Reading a binding site on a bacterial EIIA domain, one swap at a time

Let us begin with a histidine. It sits in a strand at the heart of the site we care about, with greasy residues on several sides and an arginine not far away. In this protein family, a histidine carries a phosphoryl group during sugar uptake. Our target is the PTS EIIA type-2 domain-containing protein from Lactobacillaceae, and our binder is a minibinder of 64 residues. Nothing here has been tested at the bench: every structure and every outcome you will hear about is computed.

The target chain reads: MKIKLVKLNNISNYEQWLQQTISSLDLSSGLSTNLLNLLHERDALGSVQISEHVIMPHIVTHEITESIVIVSQLNKPVSYFTSNGINIAIYIFSCPDDSSIISLVNCLVDEKIISSLQDPTLSSKELEKLFNLSVGEKDAF

The binder we start from reads: NIAEEFYKYFERRFAKVGGSSDEFEELFEIFFDSFEDIDEDRAEIYEQLFDFLFEVIKARKENQ

The two are predicted to dock like this:
Amino acid sequence: MKIKLVKLNNISNYEQWLQQTISSLDLSSGLSTNLLNLLHERDALGSVQISEHVIMPHIVTHEITESIVIVSQLNKPVSYFTSNGINIAIYIFSCPDDSSIISLVNCLVDEKIISSLQDPTLSSKELEKLFNLSVGEKDAF
Amino acid sequence: NIAEEFYKYFERRFAKVGGSSDEFEELFEIFFDSFEDIDEDRAEIYEQLFDFLFEVIKARKENQ
């Protein structure tokens, strides 16, 4: 599982936020387009909001060989569906065979984790520690 | 772990019910009613996380 932290400024709307977050992944243009399409299809089914300021866009696809989690933070909130205060997005792109998905979900049910992900001073190292990425990798200290 | 209990619960029952989305929603409500510790203020996060887990289960079963 790959974990990435993205911090963006000067974002005006959700679509711009989505596209700039995906472009940061350094993926092929074909894969980036396919992930964007799948996320738009998920948005057509309804909101992915999990708390007052946090959304969790999620998809499952066979087009990736390693799952990707992206925490994307905005310096100013944007509108999302009926909410005006969204500034944290937790993207989950899962390959179906990833054995760490259960551990990821158990981590995200913890409200201390969700609160830590909203901290504007969060570092990439702290993010990786929060998710405890493997059996061979204990703490990041 | 609630996520492990969810996965075990639906993995077995998904095979029996053929993966119908209507049947999943009924079983999902029964599953959550069985947990006394679920905070109503956190229902949205549980719904989204377990919607995601169901998509994972569905994708794994389609490959078998």

That histidine is the target's His58. Around it lie the target's Val60, Ile92 and Ser94 in strands, and Ile101, Ile102, Val105, Asn106, Leu108 and Val109 in helices. To one side, the target's Arg42 and a loop from Ser47 to Ser51 add polar groups and exposed backbone. The binder covers this mostly with its third helix. Its Phe52 lies over His58, its Leu49 packs among Met56, Val105, Leu108 and Val109, and its Gln48 and Asp51 both reach the target's Arg42. Note that the binder has an Arg42 of its own, so I will always say whose I mean. Each design is built on the running best, and I invite you to guess each outcome before I give it.

The first design carries Phe52Leu + Arg60Ile, both in the binder's third helix. Phe52 touches the target's His58, Val60, Ile92, Ser94, Ile101 and Val105. Arg60, nearer the end of the helix, hydrogen-bonds to the backbone of Pro96 and Asp98 and rests against Pro96. Together the two swaps are computed to be favorable, by a plain margin, and this design becomes the running best. Leu52 keeps only His58, Ile92 and Ile101, while Ile60 now lies against Asp97 and Ser99. Elsewhere, the binder's Phe31 picks up Val105 and Asn106, and its Ala3 lets go of both. The direct contacts shrink at position 52, so they don't explain the gain, and we can't divide it between the two swaps.

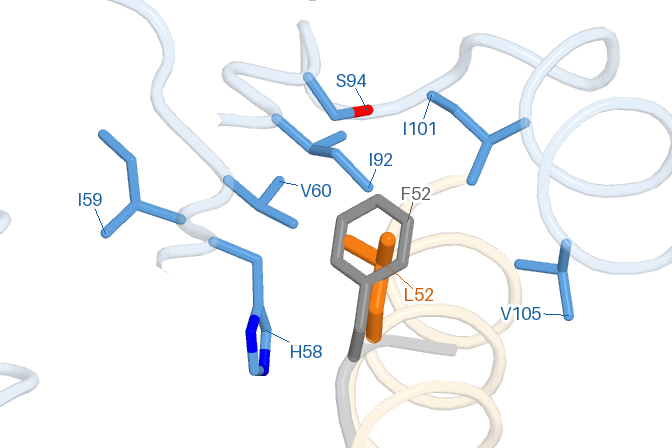
Close-up of Phe52Leu, with the old side chain in gray, the new one in orange, and the target's His58, Ile59, Val60, Ile92, Ser94, Ile101 and Val105 in blue. Each close-up shows one of several predicted models, with close polar atoms joined by dashes; the text goes by what most predictions agree on, which may be fewer bonds.

The next design combines Glu26Pro + Ile45Met + Asn63Phe. Glu26, in the second helix, has no steady contact with the target. Ile45, early in the third helix, packs against the target's Ile50 and Ile114, and Asn63, near the chain's end, only grazes Asp97. What would you expect? The trio is computed to be strongly unfavorable, so the running best stays. The model offers no trustworthy placement for this binder, so there are no new contacts to read. Proline generally disrupts a helix when placed inside one, which may be part of the story, but nothing here separates the three swaps.

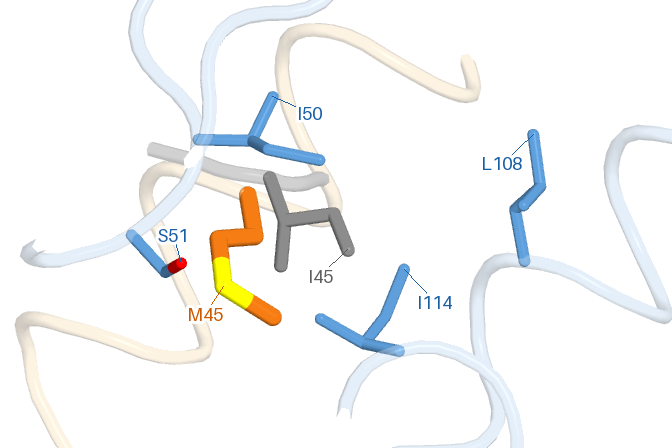
Close-up of Ile45Met, laid onto the earlier design's pose, with the target's Ile50, Ser51, Leu108 and Ile114.

Now Phe31Leu + Leu52Trp. Phe31, in the second helix, packs against the target's Val105 and Asn106, and Leu52 covers His58, Ile92 and Ile101. For this pair the computed effect is neutral, and the running best is kept. Trp52 holds all three of its predecessor's contacts, adds Leu104 and Val105, and hydrogen-bonds to Ser94. Leu31 keeps Val105 but trades Asn106 for Val109. The larger aromatic does find more to touch, yet the prediction shows no net benefit; one swap may offset the other, though we can't tell.

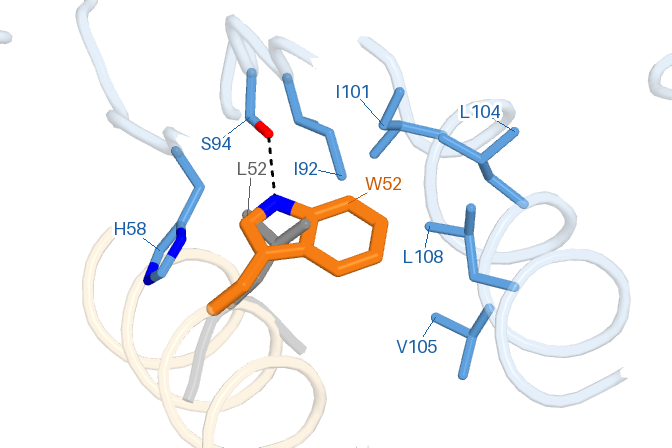
Close-up of Leu52Trp, with the target's His58, Ile92, Ser94, Ile101, Leu104, Val105 and Leu108.

A single swap comes next, Asn63His, at that same lightly used position near the end of the third helix, where asparagine makes only slight contact with Asp97. It, too, is computed to be about neutral, and it is not carried forward. His63 now packs against the target's His62 and hydrogen-bonds to it. A new polar contact at the rim probably adds little, since water can satisfy the same groups.

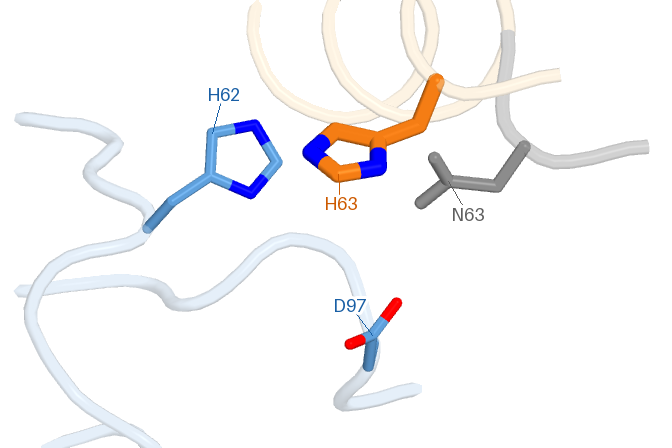
Close-up of Asn63His, with the target's His62 and Asp97.

Gln48Tyr + Asn63Leu takes us back to the middle of the interface. Gln48 hydrogen-bonds to the target's Arg42 and to the backbone of Ser47, and packs against Val48, Ile50 and His58. Asn63 is the light toucher we have just met. This pair is computed to be unfavorable, and severely so; the running best stands. Again the modelled placement is too uncertain to give contacts, so we can't say what Tyr48 or Leu63 does, or which of them matters.

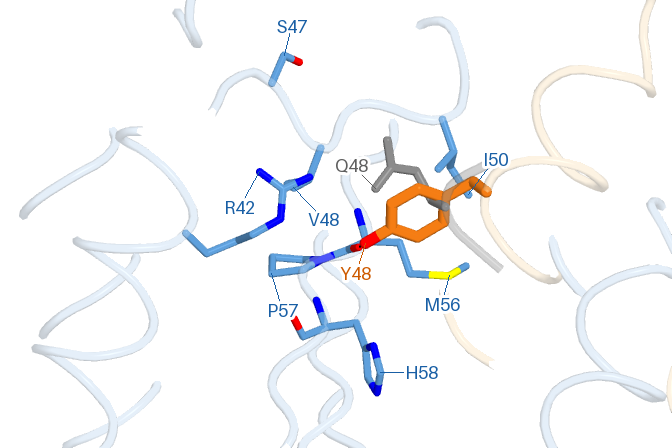
Close-up of Gln48Tyr, with the target's Arg42, Ser47, Val48, Ile50, Met56, Pro57 and His58.

So let us look at Gln48Tyr by itself, giving up the same glutamine contacts with Arg42, Ser47, Val48, Ile50 and His58. Alone, the swap is still computed to be strongly unfavorable, and the running best doesn't change. This time there is a pose to read. Tyr48 packs against Ile50 and Met56 and hydrogen-bonds to the backbone of Met56, but its links to Arg42 and Ser47 are gone. The binder's Asp51 also loses its hydrogen bond to His58. A likely reading is that tyrosine's bulk can't replace the polar contacts glutamine makes here. The earlier pair therefore needs no help from Leu63 to fare badly.

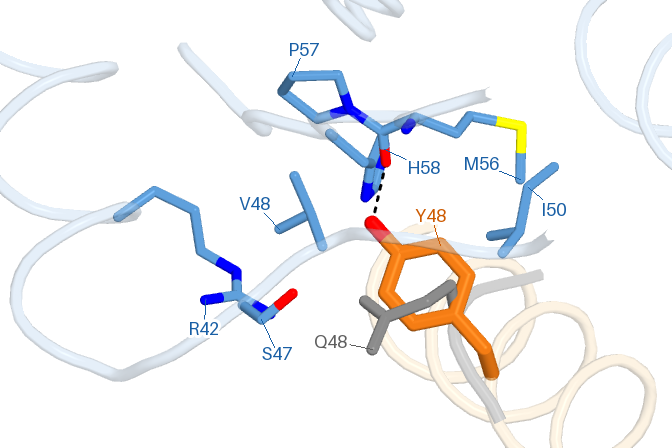
Close-up of Gln48Tyr on its own, with the target's Arg42, Ser47, Val48, Ile50, Met56, Pro57 and His58.

Asp37Gly moves us to a loop between the second and third helices. Asp37 has no steady contact with the target. Even so, the swap is computed to be plainly favorable, and this design is the new running best. Gly37 touches nothing on the target either. The changes appear elsewhere: the binder's Phe31 gains Ile102, Leu53 gains Val105, and Val56 gains Asp97. Glycine removes a charge and lets a loop bend more freely, which could matter, but the contacts don't show why this helps.

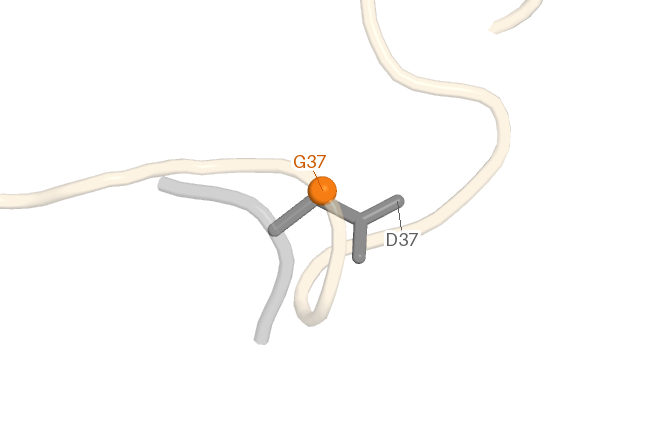
Close-up of Asp37Gly, where no target residue is close enough to be drawn.

Three swaps then land together toward the end of the third helix: Glu55Trp + Ala59Tyr + Ile60Lys. Glu55 packs against the target's Val60, Ala59 against Pro96 and Asp97, and Ile60 against Asp97 and Ser99. The set is computed to be strongly unfavorable, so we return to the running best. Trp55 still meets Val60, Tyr59 reaches Val60, His62 and Pro96, and Lys60 rests on Pro96. Meanwhile the binder's Val56 loses Asp97 and its Ile57 loses Phe141. Two large aromatics so close together may crowd this end of the helix, though the three swaps can't be judged separately.

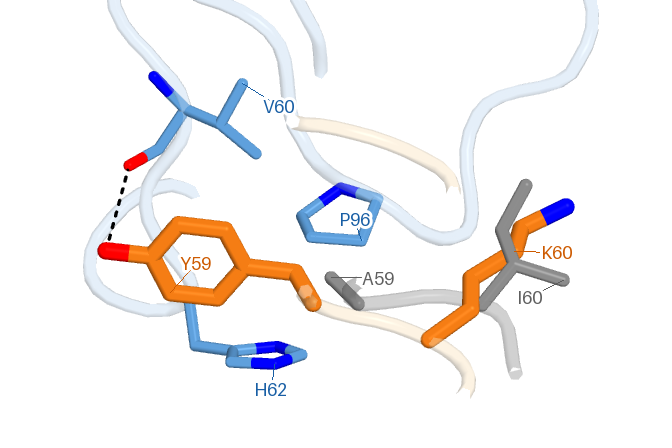
Close-up of Ala59Tyr and Ile60Lys, with the old binder laid onto the new pose and the target's Val60, His62 and Pro96.

Next comes Arg42His + Leu49Val, both in the binder. Its Arg42, in the loop before the third helix, hydrogen-bonds to the backbone of Val109 and packs against Glu111. Its Leu49 sits among Met56, Val105, Leu108 and Val109. The pair is computed to be unfavorable, to a plain rather than severe degree, and is set aside. His42 keeps to Glu111, now with a hydrogen bond, but loses Val109. Val49 loses Leu108. Valine is smaller than leucine and probably fills this greasy pocket less well, but how much each swap costs is unknown.

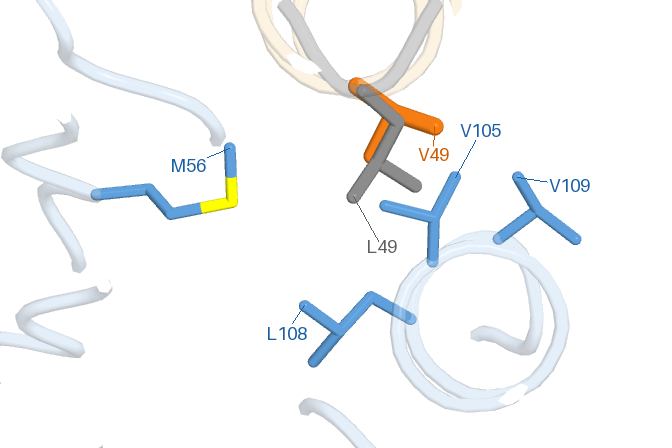
Close-up of Leu49Val, with the target's Met56, Val105, Leu108 and Val109.

Here is another trio, Ile45Leu + Glu55Gly + Ala59Ile. Ile45 packs against the target's Ile50 and Ile114, Glu55 against Val60, and Ala59 against Pro96 and Asp97. As a set, these are computed to be favorable, again by a plain margin, and all three are carried into the new running best. Leu45 keeps both isoleucines, Gly55 touches nothing steadily, and Ile59 packs against Val60 and Pro96. The binder's Asp51 also forms a salt bridge with the target's Arg42. Ile59 offers more greasy surface than alanine to nonpolar neighbors, a plausible contribution, but the credit belongs to the set.

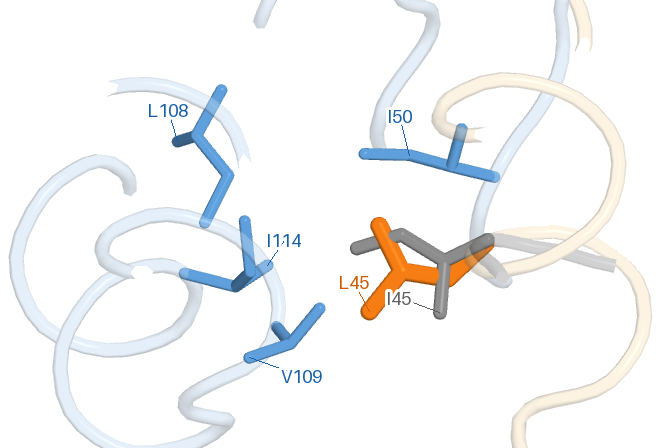
Close-up of Ile45Leu, with the target's Ile50, Leu108, Val109 and Ile114.

Asp41Phe goes into the loop just before the third helix, where Asp41 has no steady contact with the target. On its own, this swap is computed to be strongly unfavorable, and the running best holds. Phe41 merely brushes Ile50, while the binder's Leu27 loses Ile102 and its Leu45 loses Ile114. Perhaps a large greasy side chain is costly here because the target does so little to cover it.

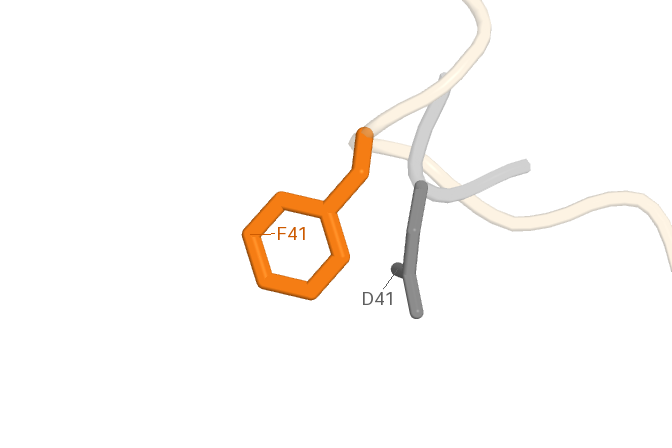
Close-up of Asp41Phe, where no target residue is close enough to be drawn.

We come back to position 48 with a gentler swap, Gln48Asn. The glutamine still bonds to the target's Arg42 and the Ser47 backbone, and packs against Val48, Ile50 and His58. Shortening it is computed to be unfavorable, plainly so, and glutamine stays. Asn48 packs against Ile50, Met56 and His58 and hydrogen-bonds to His58 and the backbone of Met56. It is one carbon shorter, which probably explains why it no longer reaches Arg42 and Ser47.

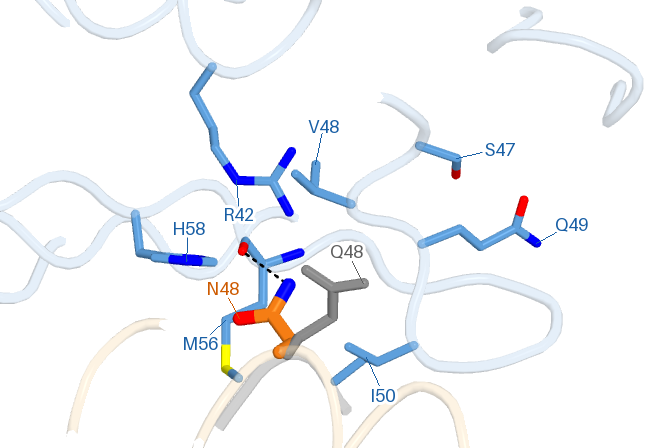
Close-up of Gln48Asn, with the target's Arg42, Ser47, Val48, Gln49, Ile50, Met56 and His58.

The next design is Arg12Lys + Ile30Trp + Asp41Phe. Neither Arg12, in the first helix, nor Asp41 has a steady target contact, while Ile30, in the second helix, packs against Asn106. The combination is computed to be unfavorable, though less severely than Asp41Phe alone, and it isn't kept. Trp30 packs against Ile102, Asn106 and Lys138, and its backbone hydrogen-bonds to Lys138. Lys12 and Phe41 make no steady contact. Trp30's wider reach may soften the cost of Phe41, but Lys12 came along too, so that remains a guess.

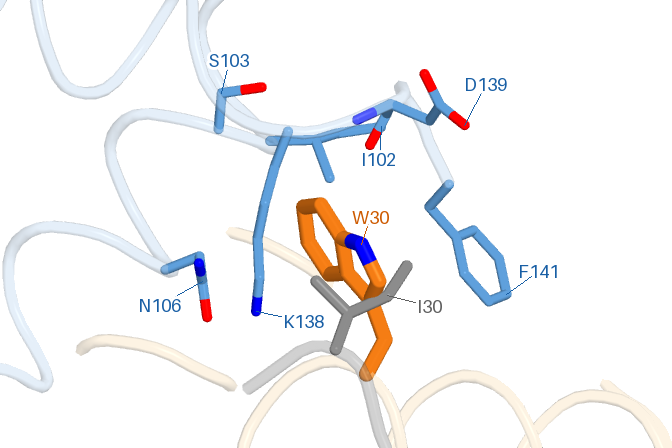
Close-up of Ile30Trp, with the target's Ile102, Ser103, Asn106, Lys138, Asp139 and Phe141.

Leu53Ile is as subtle as a swap can be: same atoms, different branching. Leu53, in the third helix, packs against the target's Ile101. The change is nevertheless computed to be plainly unfavorable, and leucine remains. Ile53 turns to Ile102 and Val105 instead, while the binder's Leu27 loses Ile102 and its Leu45 loses Ile114. The difference in shape may disturb the packing, but the contacts alone, some gained and some lost, don't settle it.

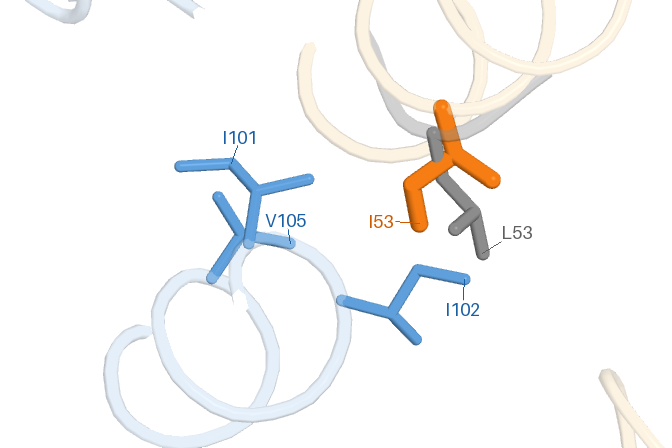
Close-up of Leu53Ile, with the target's Ile101, Ile102 and Val105.

Ile30Tyr tests the second helix alone, where Ile30 rests against Asn106. The computed effect is neutral, so isoleucine is retained. Tyr30 keeps Asn106 and adds Ile102, and the binder's Phe32 gains Val109. The broader aromatic evidently fits, but the extra contact brings no predicted advantage.

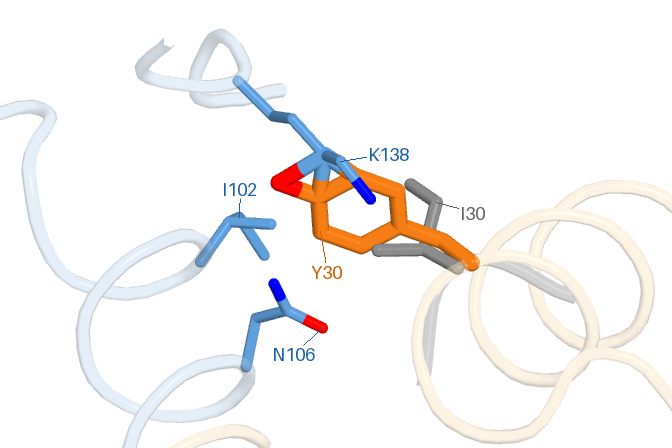
Close-up of Ile30Tyr, with the target's Ile102, Asn106 and Lys138.

Then Ser34His + Gln48Asn + Ile59Ala. Ser34, in a loop, has no steady target contact; Gln48 holds the contacts we know well; Ile59 packs against Val60 and Pro96. This set is computed to be strongly unfavorable, worse than Gln48Asn alone, and the running best is unchanged. Asn48 now packs only against Ile50, Ala59 keeps Pro96 but loses Val60, and His34 touches nothing steadily. Losing greasy surface at 59 probably adds to the cost at 48, though His34 can't be excluded.

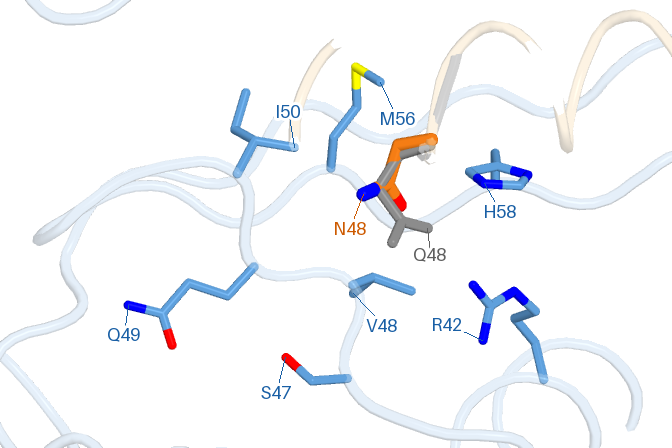
Close-up of Gln48Asn in the design that also carries Ser34His and Ile59Ala, with the target's Arg42, Ser47, Val48, Gln49, Ile50, Met56 and His58.

That was the last design. The overall best is the one that added Ile45Leu + Glu55Gly + Ala59Ile to Asp37Gly, Phe52Leu and Arg60Ile, and its improvement over the start is predicted to be large.

The best binder reads: NIAEEFYKYFERRFAKVGGSSDEFEELFEIFFDSFEGIDEDRAELYEQLFDLLFGVIKIIKENQ

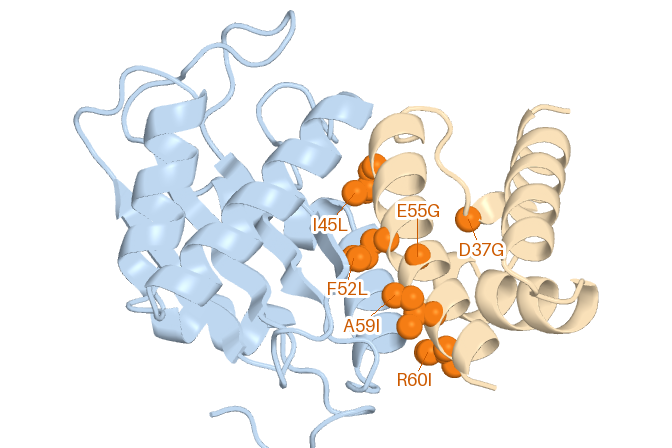
The whole final complex, with the target in pale blue, the binder in pale orange, and the side chains that differ from the start as orange spheres.

So what does this target want from a binder? The predictions favor a third helix that is greasy where the target is greasy and polar where it is polar. Position 48 gives the clearest lesson: keep glutamine, which reaches the target's Arg42 and the Ser47 backbone, since both tyrosine and asparagine are unfavorable there even alone. Asp51 suits the same corner, facing Arg42 and His58, although it was never varied. Leucine is favored at 53, where isoleucine alone costs something, and probably at 49, where valine was tried only alongside another swap. At 45 and 52 leucine belongs to favorable sets, and at 59 so does isoleucine, facing Val60 and Pro96. In the second helix, position 30 tolerates isoleucine or tyrosine equally well. Away from the contacts, glycine at 37 is favored for reasons we can't see, and phenylalanine at 41 is best avoided. Be wary, with less certainty, of proline within the second helix and of bulky aromatics crowded together at 55 and 59. And remember that extra contacts alone are a poor guide: several designs here gain them without any predicted benefit.